The target is the LytTR family transcriptional regulator DNA-binding domain-containing protein from Paenibacillus, possibly just one domain of it.

Target sequence: MDIIGIKLDNRPGLLTDIAEISEFSLYEVNWIDPFRRTAHSAKVPAYHTKDHSFVTLDRLIDLERAYSKFGFKRYDQSTLINEQRVQDKVAAKNGTRIYFVDGSYVIVRSKLNM

Starting minibinder: SKKKIEELKDKLKEILEDFLENDAGYDELEDEKAEKKGKLSPSALALRKERKQAFKEYNELVEELRKAMKQ

Folding the sequences together gives this model.
Amino acid sequence: MDIIGIKLDNRPGLLTDIAEISEFSLYEVNWIDPFRRTAHSAKVPAYHTKDHSFVTLDRLIDLERAYSKFGFKRYDQSTLINEQRVQDKVAAKNGTRIYFVDGSYVIVRSKLNM
Amino acid sequence: SKKKIEELKDKLKEILEDFLENDAGYDELEDEKAEKKGKLSPSALALRKERKQAFKEYNELVEELRKAMKQ
Repeated sequence: MDIIGIKLDNRPGLLTDIAEISEFSLYEVNWIDPFRRTAHSAKVPAYHTKDHSFVTLDRLIDLERAYSKFGFKRYDQSTLINEQRVQDKVAAKNGTRIYFVDGSYVIVRSKLNM
Repeated sequence: SKKKIEELKDKLKEILEDFLENDAGYDELEDEKAEKKGKLSPSALALRKERKQAFKEYNELVEELRKAMKQ
């Protein structure tokens, strides 16, 4: 399933500098969480792949519903995990570290029993 | 055409940038929590309606771009 979004620059927090409208595959997305460009900006969902992140104009709750069929589940207040791409889950000090098949990881605030 | 594709990309970028700059401070997670607890004010409902319209406009242009890219 292909999604059109704005590809984030490798430089932090600068949508306006080199932001590019891009097409990406939902099947390559490891997790989705809120992105805020500055402390005062609205939050929008960011889709994280191994090498890139993309933003769209959606609500996280709507994406949770739409993508549940593709293996996405909410692991904490703000994080959707693509369970199709999870390789391992390991306890961490402040939650759970989720490892993906491509070697990337994210830390969620939920306990390992999820 | 390439010209139409670039125009649509520019419009989509502008809509997102405008949304992020002009809707500062809105937090969909806090809005979601307040809704579940029945705490949404009239001003919060109005803001939600504006956001819904912006999302609709954005996604309609996404479909136009998708069609243009297939040509």

Every structure here is a model, and every verdict on binding is a prediction drawn from it, not a measurement.

What does Y58S do in the binder's third helix?

Prediction: Affinity holds about steady. Serine keeps the contact that tyrosine makes with the target's Leu57, suggesting that the ring adds little here. The starting design remains the incumbent.

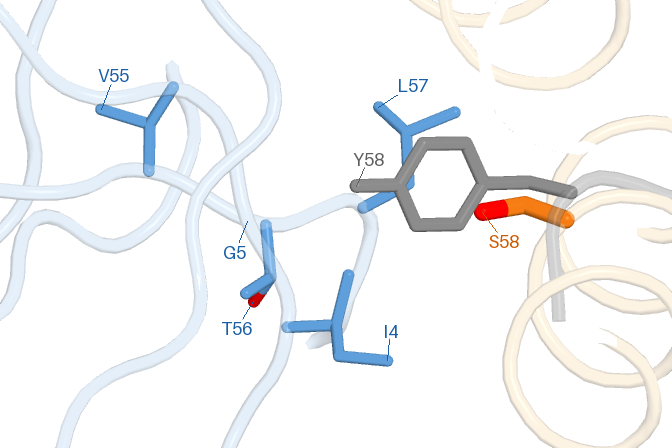
Y58S near the target's Thr56 and Leu57, with the old side chain gray, the new one orange and target residues blue. In every panel, a dashed line is a polar contact in that particular model; the text follows the consensus of the predictions, so the two can differ.

How does a mutant with L29Y in helix two and N59R in helix three fare?

Prediction: Affinity increases, and both mutations carry forward. Tyr29 trades leucine's contact with the target's Ser78 for glancing ones with Leu60, Ile61, Arg74 and Gln77. Asn59 only grazes the target, whereas the longer, positive Arg59 forms a salt bridge with its Asp58. That pairing is a plausible cause, though neither mutation is tested alone.

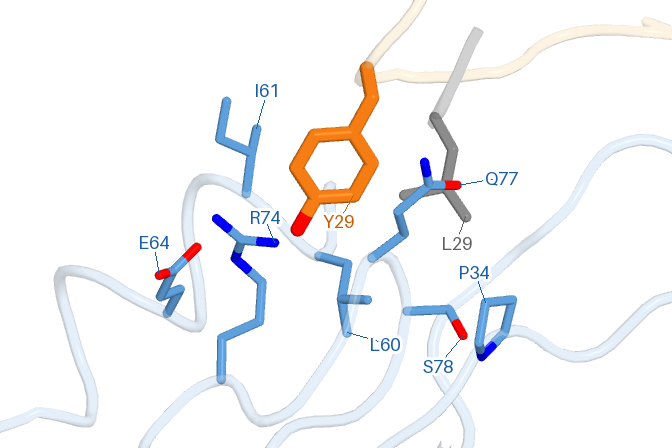
L29Y with the target's Leu60, Ile61, Arg74, Gln77 and Ser78.

What about D23E, in the loop after helix one, with F55L in helix three?

Prediction: Affinity decreases, so both are dropped. Binder residue 23 stays peripheral, shifting from the target's Ala42 toward His40 and Ser41. Leu55 meets the same target stretch as phenylalanine, Leu57 through Arg59. The contacts offer no clear explanation.

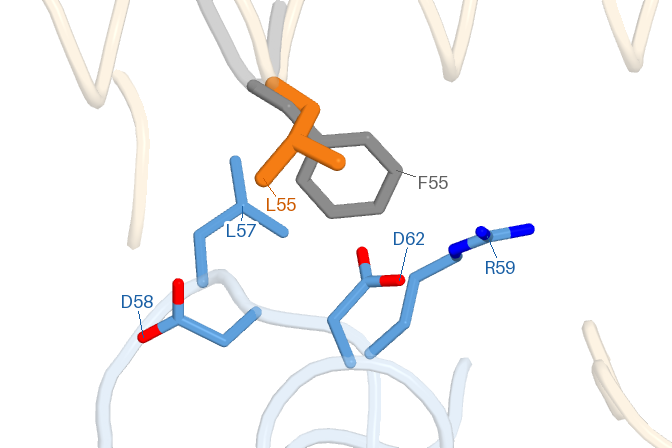
F55L beside the target's Leu57, Asp58 and Arg59.

What happens with K52F and Y58W, both in helix three?

Prediction: A large increase in affinity makes this mutant the incumbent. Lys52 has no lasting target contact, but Phe52 lies against the target's Arg59. Trp58 keeps tyrosine's contacts with the target's Thr56 and Leu57 and also reaches Ile6. Its broader ring probably covers this largely hydrophobic patch better, although the two mutations arrive together.

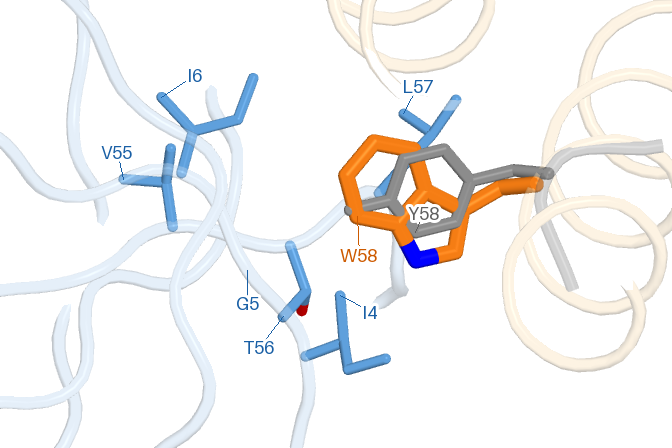
Y58W with the target's Ile6, Thr56 and Leu57.

Next, what of K9M in helix one and E28Y in helix two?

Prediction: Affinity decreases, and the incumbent stays. Met9 rests on the target's Ile21 just as lysine does. Glu28 forms a salt bridge with the target's Lys43 and a hydrogen bond to the Leu60 backbone, and tyrosine gives up both to lean on Pro34, Val44, Pro45 and Leu60. The lost polar bonds are the likelier cost.

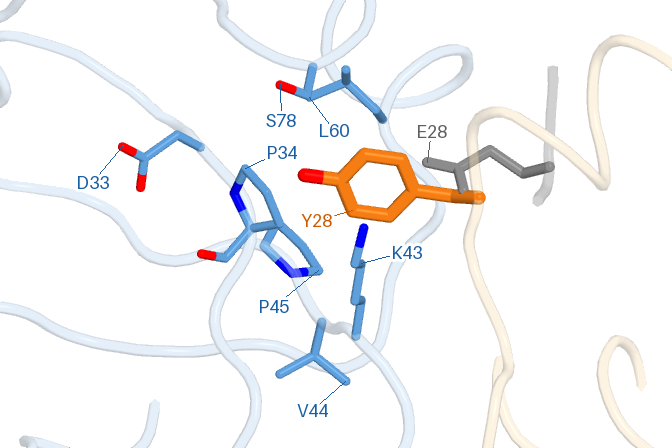
E28Y among the target's Pro34, Lys43, Val44, Pro45 and Leu60.

Does E17F in helix one, paired with the reversal F52K, change anything?

Prediction: Affinity hardly moves, and neither mutation is kept. Glu17 only brushes the target's Arg37, while Phe17 spreads across Leu15, Thr16, Asp17 and Arg37. Lys52 loses the contact with the target's Arg59. A gain may offset a loss, or both may matter little.

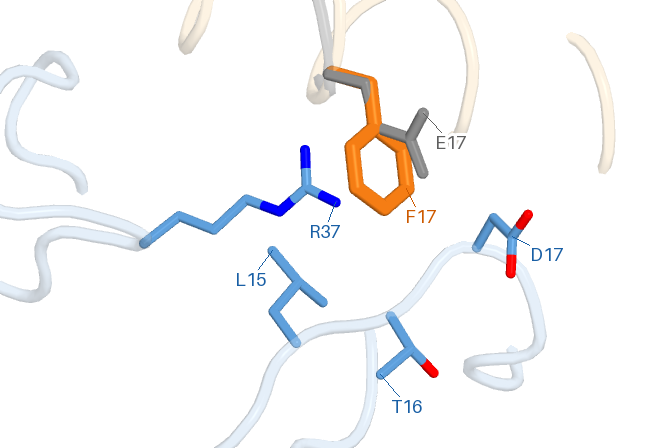
E17F beside the target's Leu15, Thr16, Asp17 and Arg37.

What does F55I do alone?

Prediction: Affinity is essentially unchanged, so Phe55 stays. Isoleucine covers the same target residues, Leu57 through Arg59. An aromatic ring therefore seems optional here, and its removal may not be what hurt the mutant with D23E and F55L.

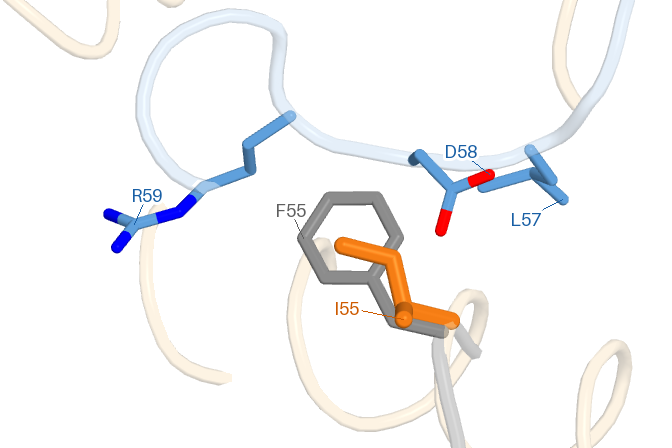
F55I with the target's Leu57, Asp58 and Arg59.

And E28I alone?

Prediction: Affinity decreases, and Glu28 is retained. Isoleucine touches the target's Pro34 and Leu60, but its hydrocarbon side chain cannot pair with Lys43, and the hydrogen bond to the Leu60 backbone also goes. With only one mutation involved, this is firmer evidence that the site prefers glutamate's polar bonds to nonpolar contact.

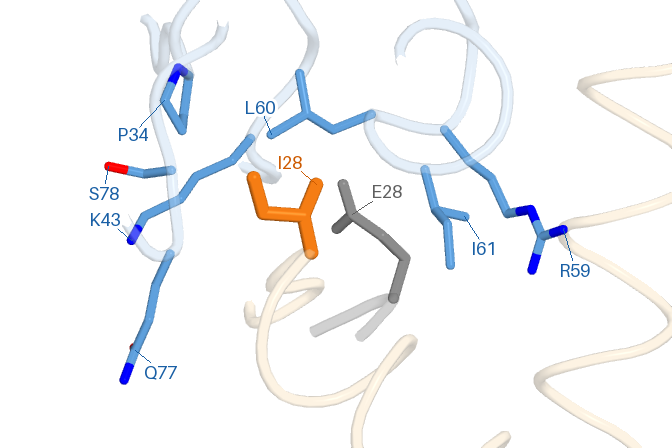
E28I near the target's Pro34, Lys43 and Leu60.

How do K13L in helix one and W58N fare together?

Prediction: Affinity decreases sharply, and both are discarded. Leu13 contacts the target's Ile6, Ala19 and Ile21 but lacks lysine's hydrogen bond to the Ala19 backbone. Small, polar Asn58 keeps Leu57 while letting go of Ile6 and Thr56. Losing the tryptophan plausibly matters, though the lysine may contribute too.

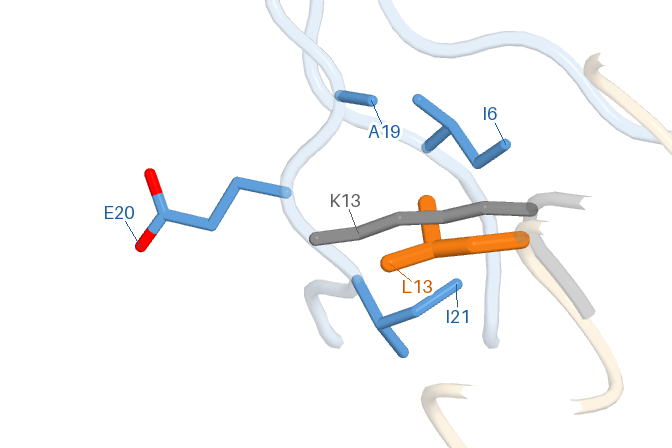
K13L with the target's Ile6, Ala19 and Ile21.

What follows from A54E and W58Q in helix three?

Prediction: There is a large decrease in affinity, and the incumbent stands. The mutant cannot be placed reliably on the target, so its contacts are unknown. In the incumbent, Ala54 skims the target's Leu57 and Trp58 lies against it. A charge and a polar amide may both sit poorly beside that leucine.

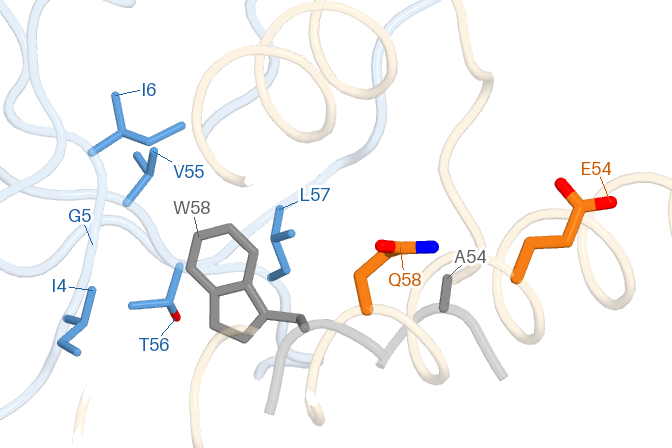
W58Q and A54E with the target's Ile6, Thr56 and Leu57.

What is the effect of D23N, in the loop after helix one?

Prediction: Affinity increases, giving a new incumbent. Asparagine removes a negative charge with little change in shape and, like aspartate, only grazes the target's Ala42. Nearby, the binder's Leu20 gains contact with the target's Arg37 and Ala42, and Gly25 makes a backbone hydrogen bond with His40, while Ala24 loses its contacts. The benefit may come indirectly from the loop settling differently.

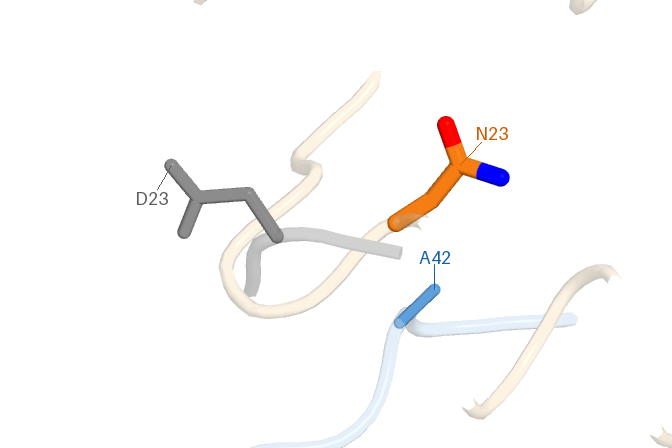
D23N beside the target's Ala42.

How about F52E with V62I, both in helix three?

Prediction: Affinity stays roughly level, and neither is adopted. Glu52 gives up phenylalanine's contact with the target's Arg59, and Ile62 meets the target's Ile4 as valine does. The binder's Arg59 also loses its salt bridges to the target's Asp58 and Asp62, so these may not be essential. Phe52 again looks replaceable, pointing to Trp58 as the likelier source of their joint gain.

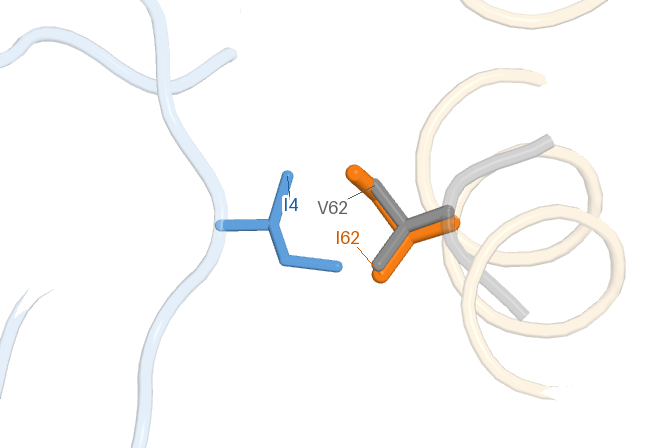
V62I against the target's Ile4.

Does L20I in helix one make a difference?

Prediction: Affinity is much the same, and Leu20 remains. Leucine touches the target's Arg37, Ala42 and Val44, while isoleucine touches Ser41 and Val44. Either hydrophobic shape seems able to serve beside that valine.

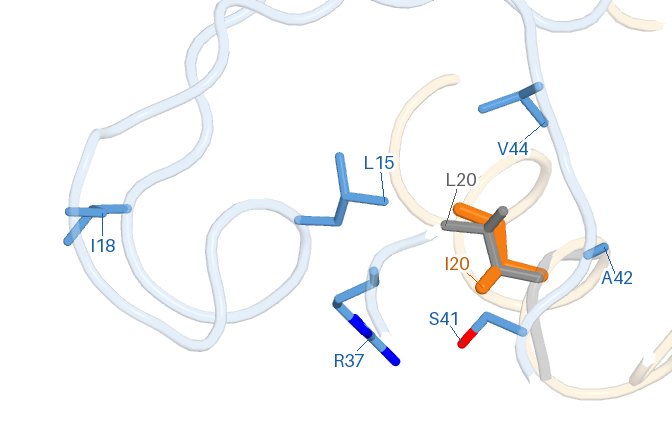
L20I near the target's Arg37, Ser41, Ala42 and Val44.

What does L12F do in the same helix?

Prediction: No real change in affinity results, so the incumbent stays. Phenylalanine keeps leucine's contact with the target's Ile21 and adds Ile4. However, the binder's Lys13 slips off Ile21 and its Leu16 off Leu57, which may cancel the benefit.

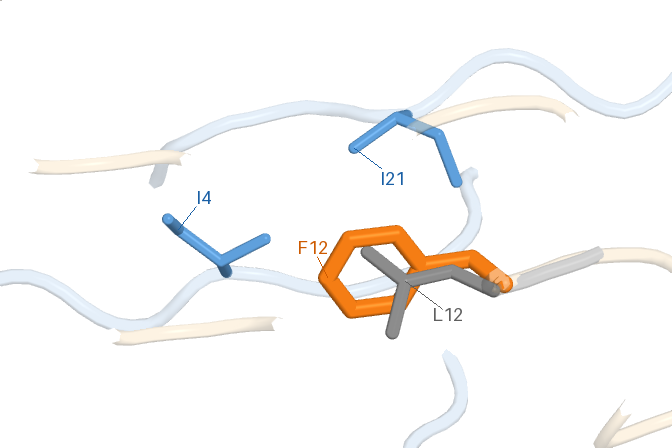
L12F with the target's Ile4 and Ile21.

Where do K9R and L16V, also in helix one, leave the design?

Prediction: Affinity is about equal, and both are set aside. Arg9 preserves lysine's charge and its contact with the target's Ile21. The shorter Val16 keeps the target's Ile6 but no longer reaches Val44 or Leu57, a loss that appears tolerable in this pairing.

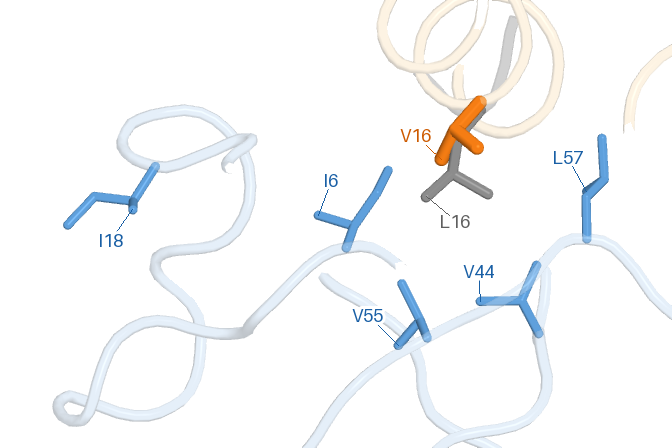
L16V near the target's Ile6, Val44 and Leu57.

What about A24S in the loop and R66K in helix three?

Prediction: Affinity barely shifts, leaving the incumbent in place. Ser24 turns alanine's faint contact into a hydrogen bond with the target's His40 backbone. Lys66 keeps arginine's hydrogen bond to the target's Asp2 backbone and its contact with Ile4, but loses the salt bridge to Glu23. The changes may balance out.

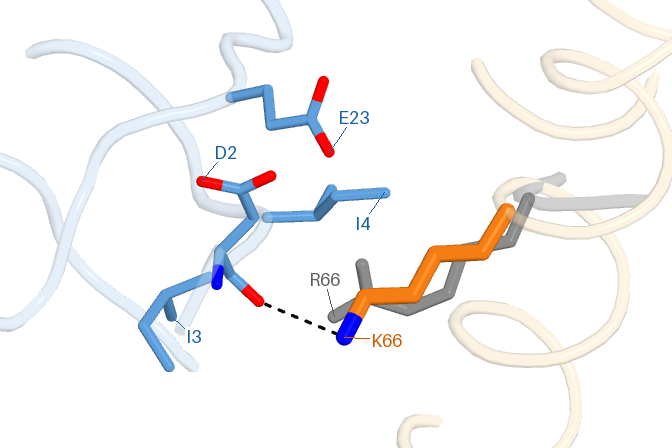
R66K with the target's Asp2, Ile4 and Glu23.

How does the design respond to W58V and L65W in helix three?

Prediction: Affinity decreases, and neither is kept. Trp65 extends leucine's contact with the target's Ile4 to Asp2, Ile3 and Glu23. Val58 retains only Leu57, and the binder's Leu20 loses Arg37, Ala42 and Val44. A tryptophan at 65 apparently does not make up for removing the one at 58.

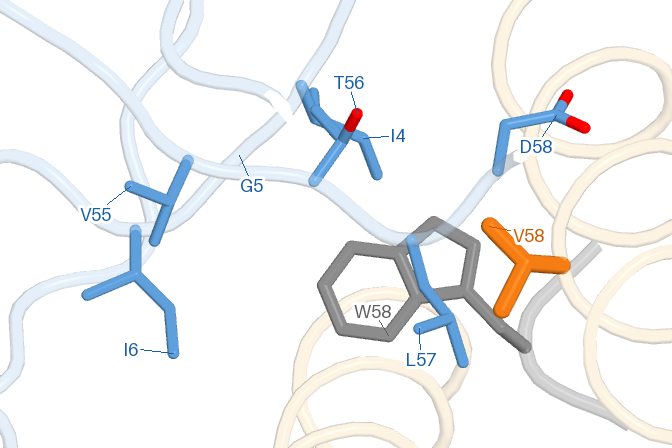
W58V with the target's Ile6, Thr56 and Leu57.

The best design overall carries D23N, L29Y, K52F, Y58W and N59R. Its predicted affinity is far higher than the starting design's, and its interface is modelled with confidence.

Final sequence: SKKKIEELKDKLKEILEDFLENNAGYDEYEDEKAEKKGKLSPSALALRKERFQAFKEWRELVEELRKAMKQ

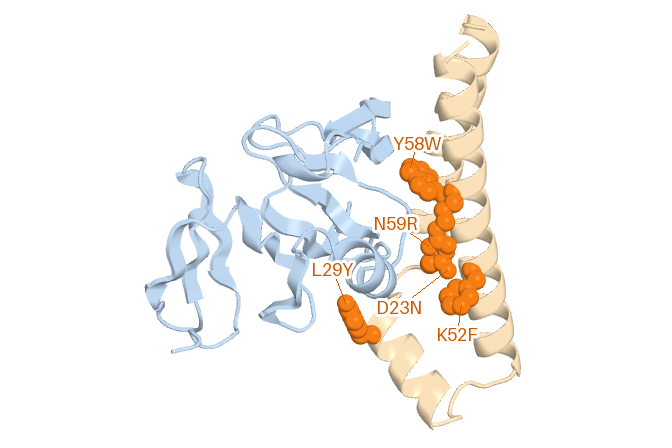
The final complex, with the target pale blue, the binder pale orange and side chains that differ from the start as orange spheres.

For this target, the predictions favor hydrophobic coverage of Ile4, Ile6, Ile21, Val44 and Leu57. The binder supplies it with Leu12, Leu16, Phe19 and Leu20 in helix one, and Phe55, Trp58, Val62 and Leu65 in helix three. Positions 12, 20 and 55 each tolerate another hydrophobic shape. Position 58 appears to want tryptophan, which reaches the target's Ile6: serine merely matches tyrosine, and every mutant that removes the tryptophan loses predicted affinity, though always alongside a second mutation.

Around that core, the predictions favor glutamate at binder position 28, bonding to the target's backbone near Leu60, and neutral asparagine over aspartate at 23. Tyr29, by the target's Leu60 and Ile61, and Arg59, facing its Asp58 and Asp62, are supported only as a pair, while position 52 seems permissive. The changes to avoid are shrinking Trp58, replacing Glu28 with a hydrophobic or aromatic residue, and adding bulk in the expectation that more contact alone will raise predicted affinity.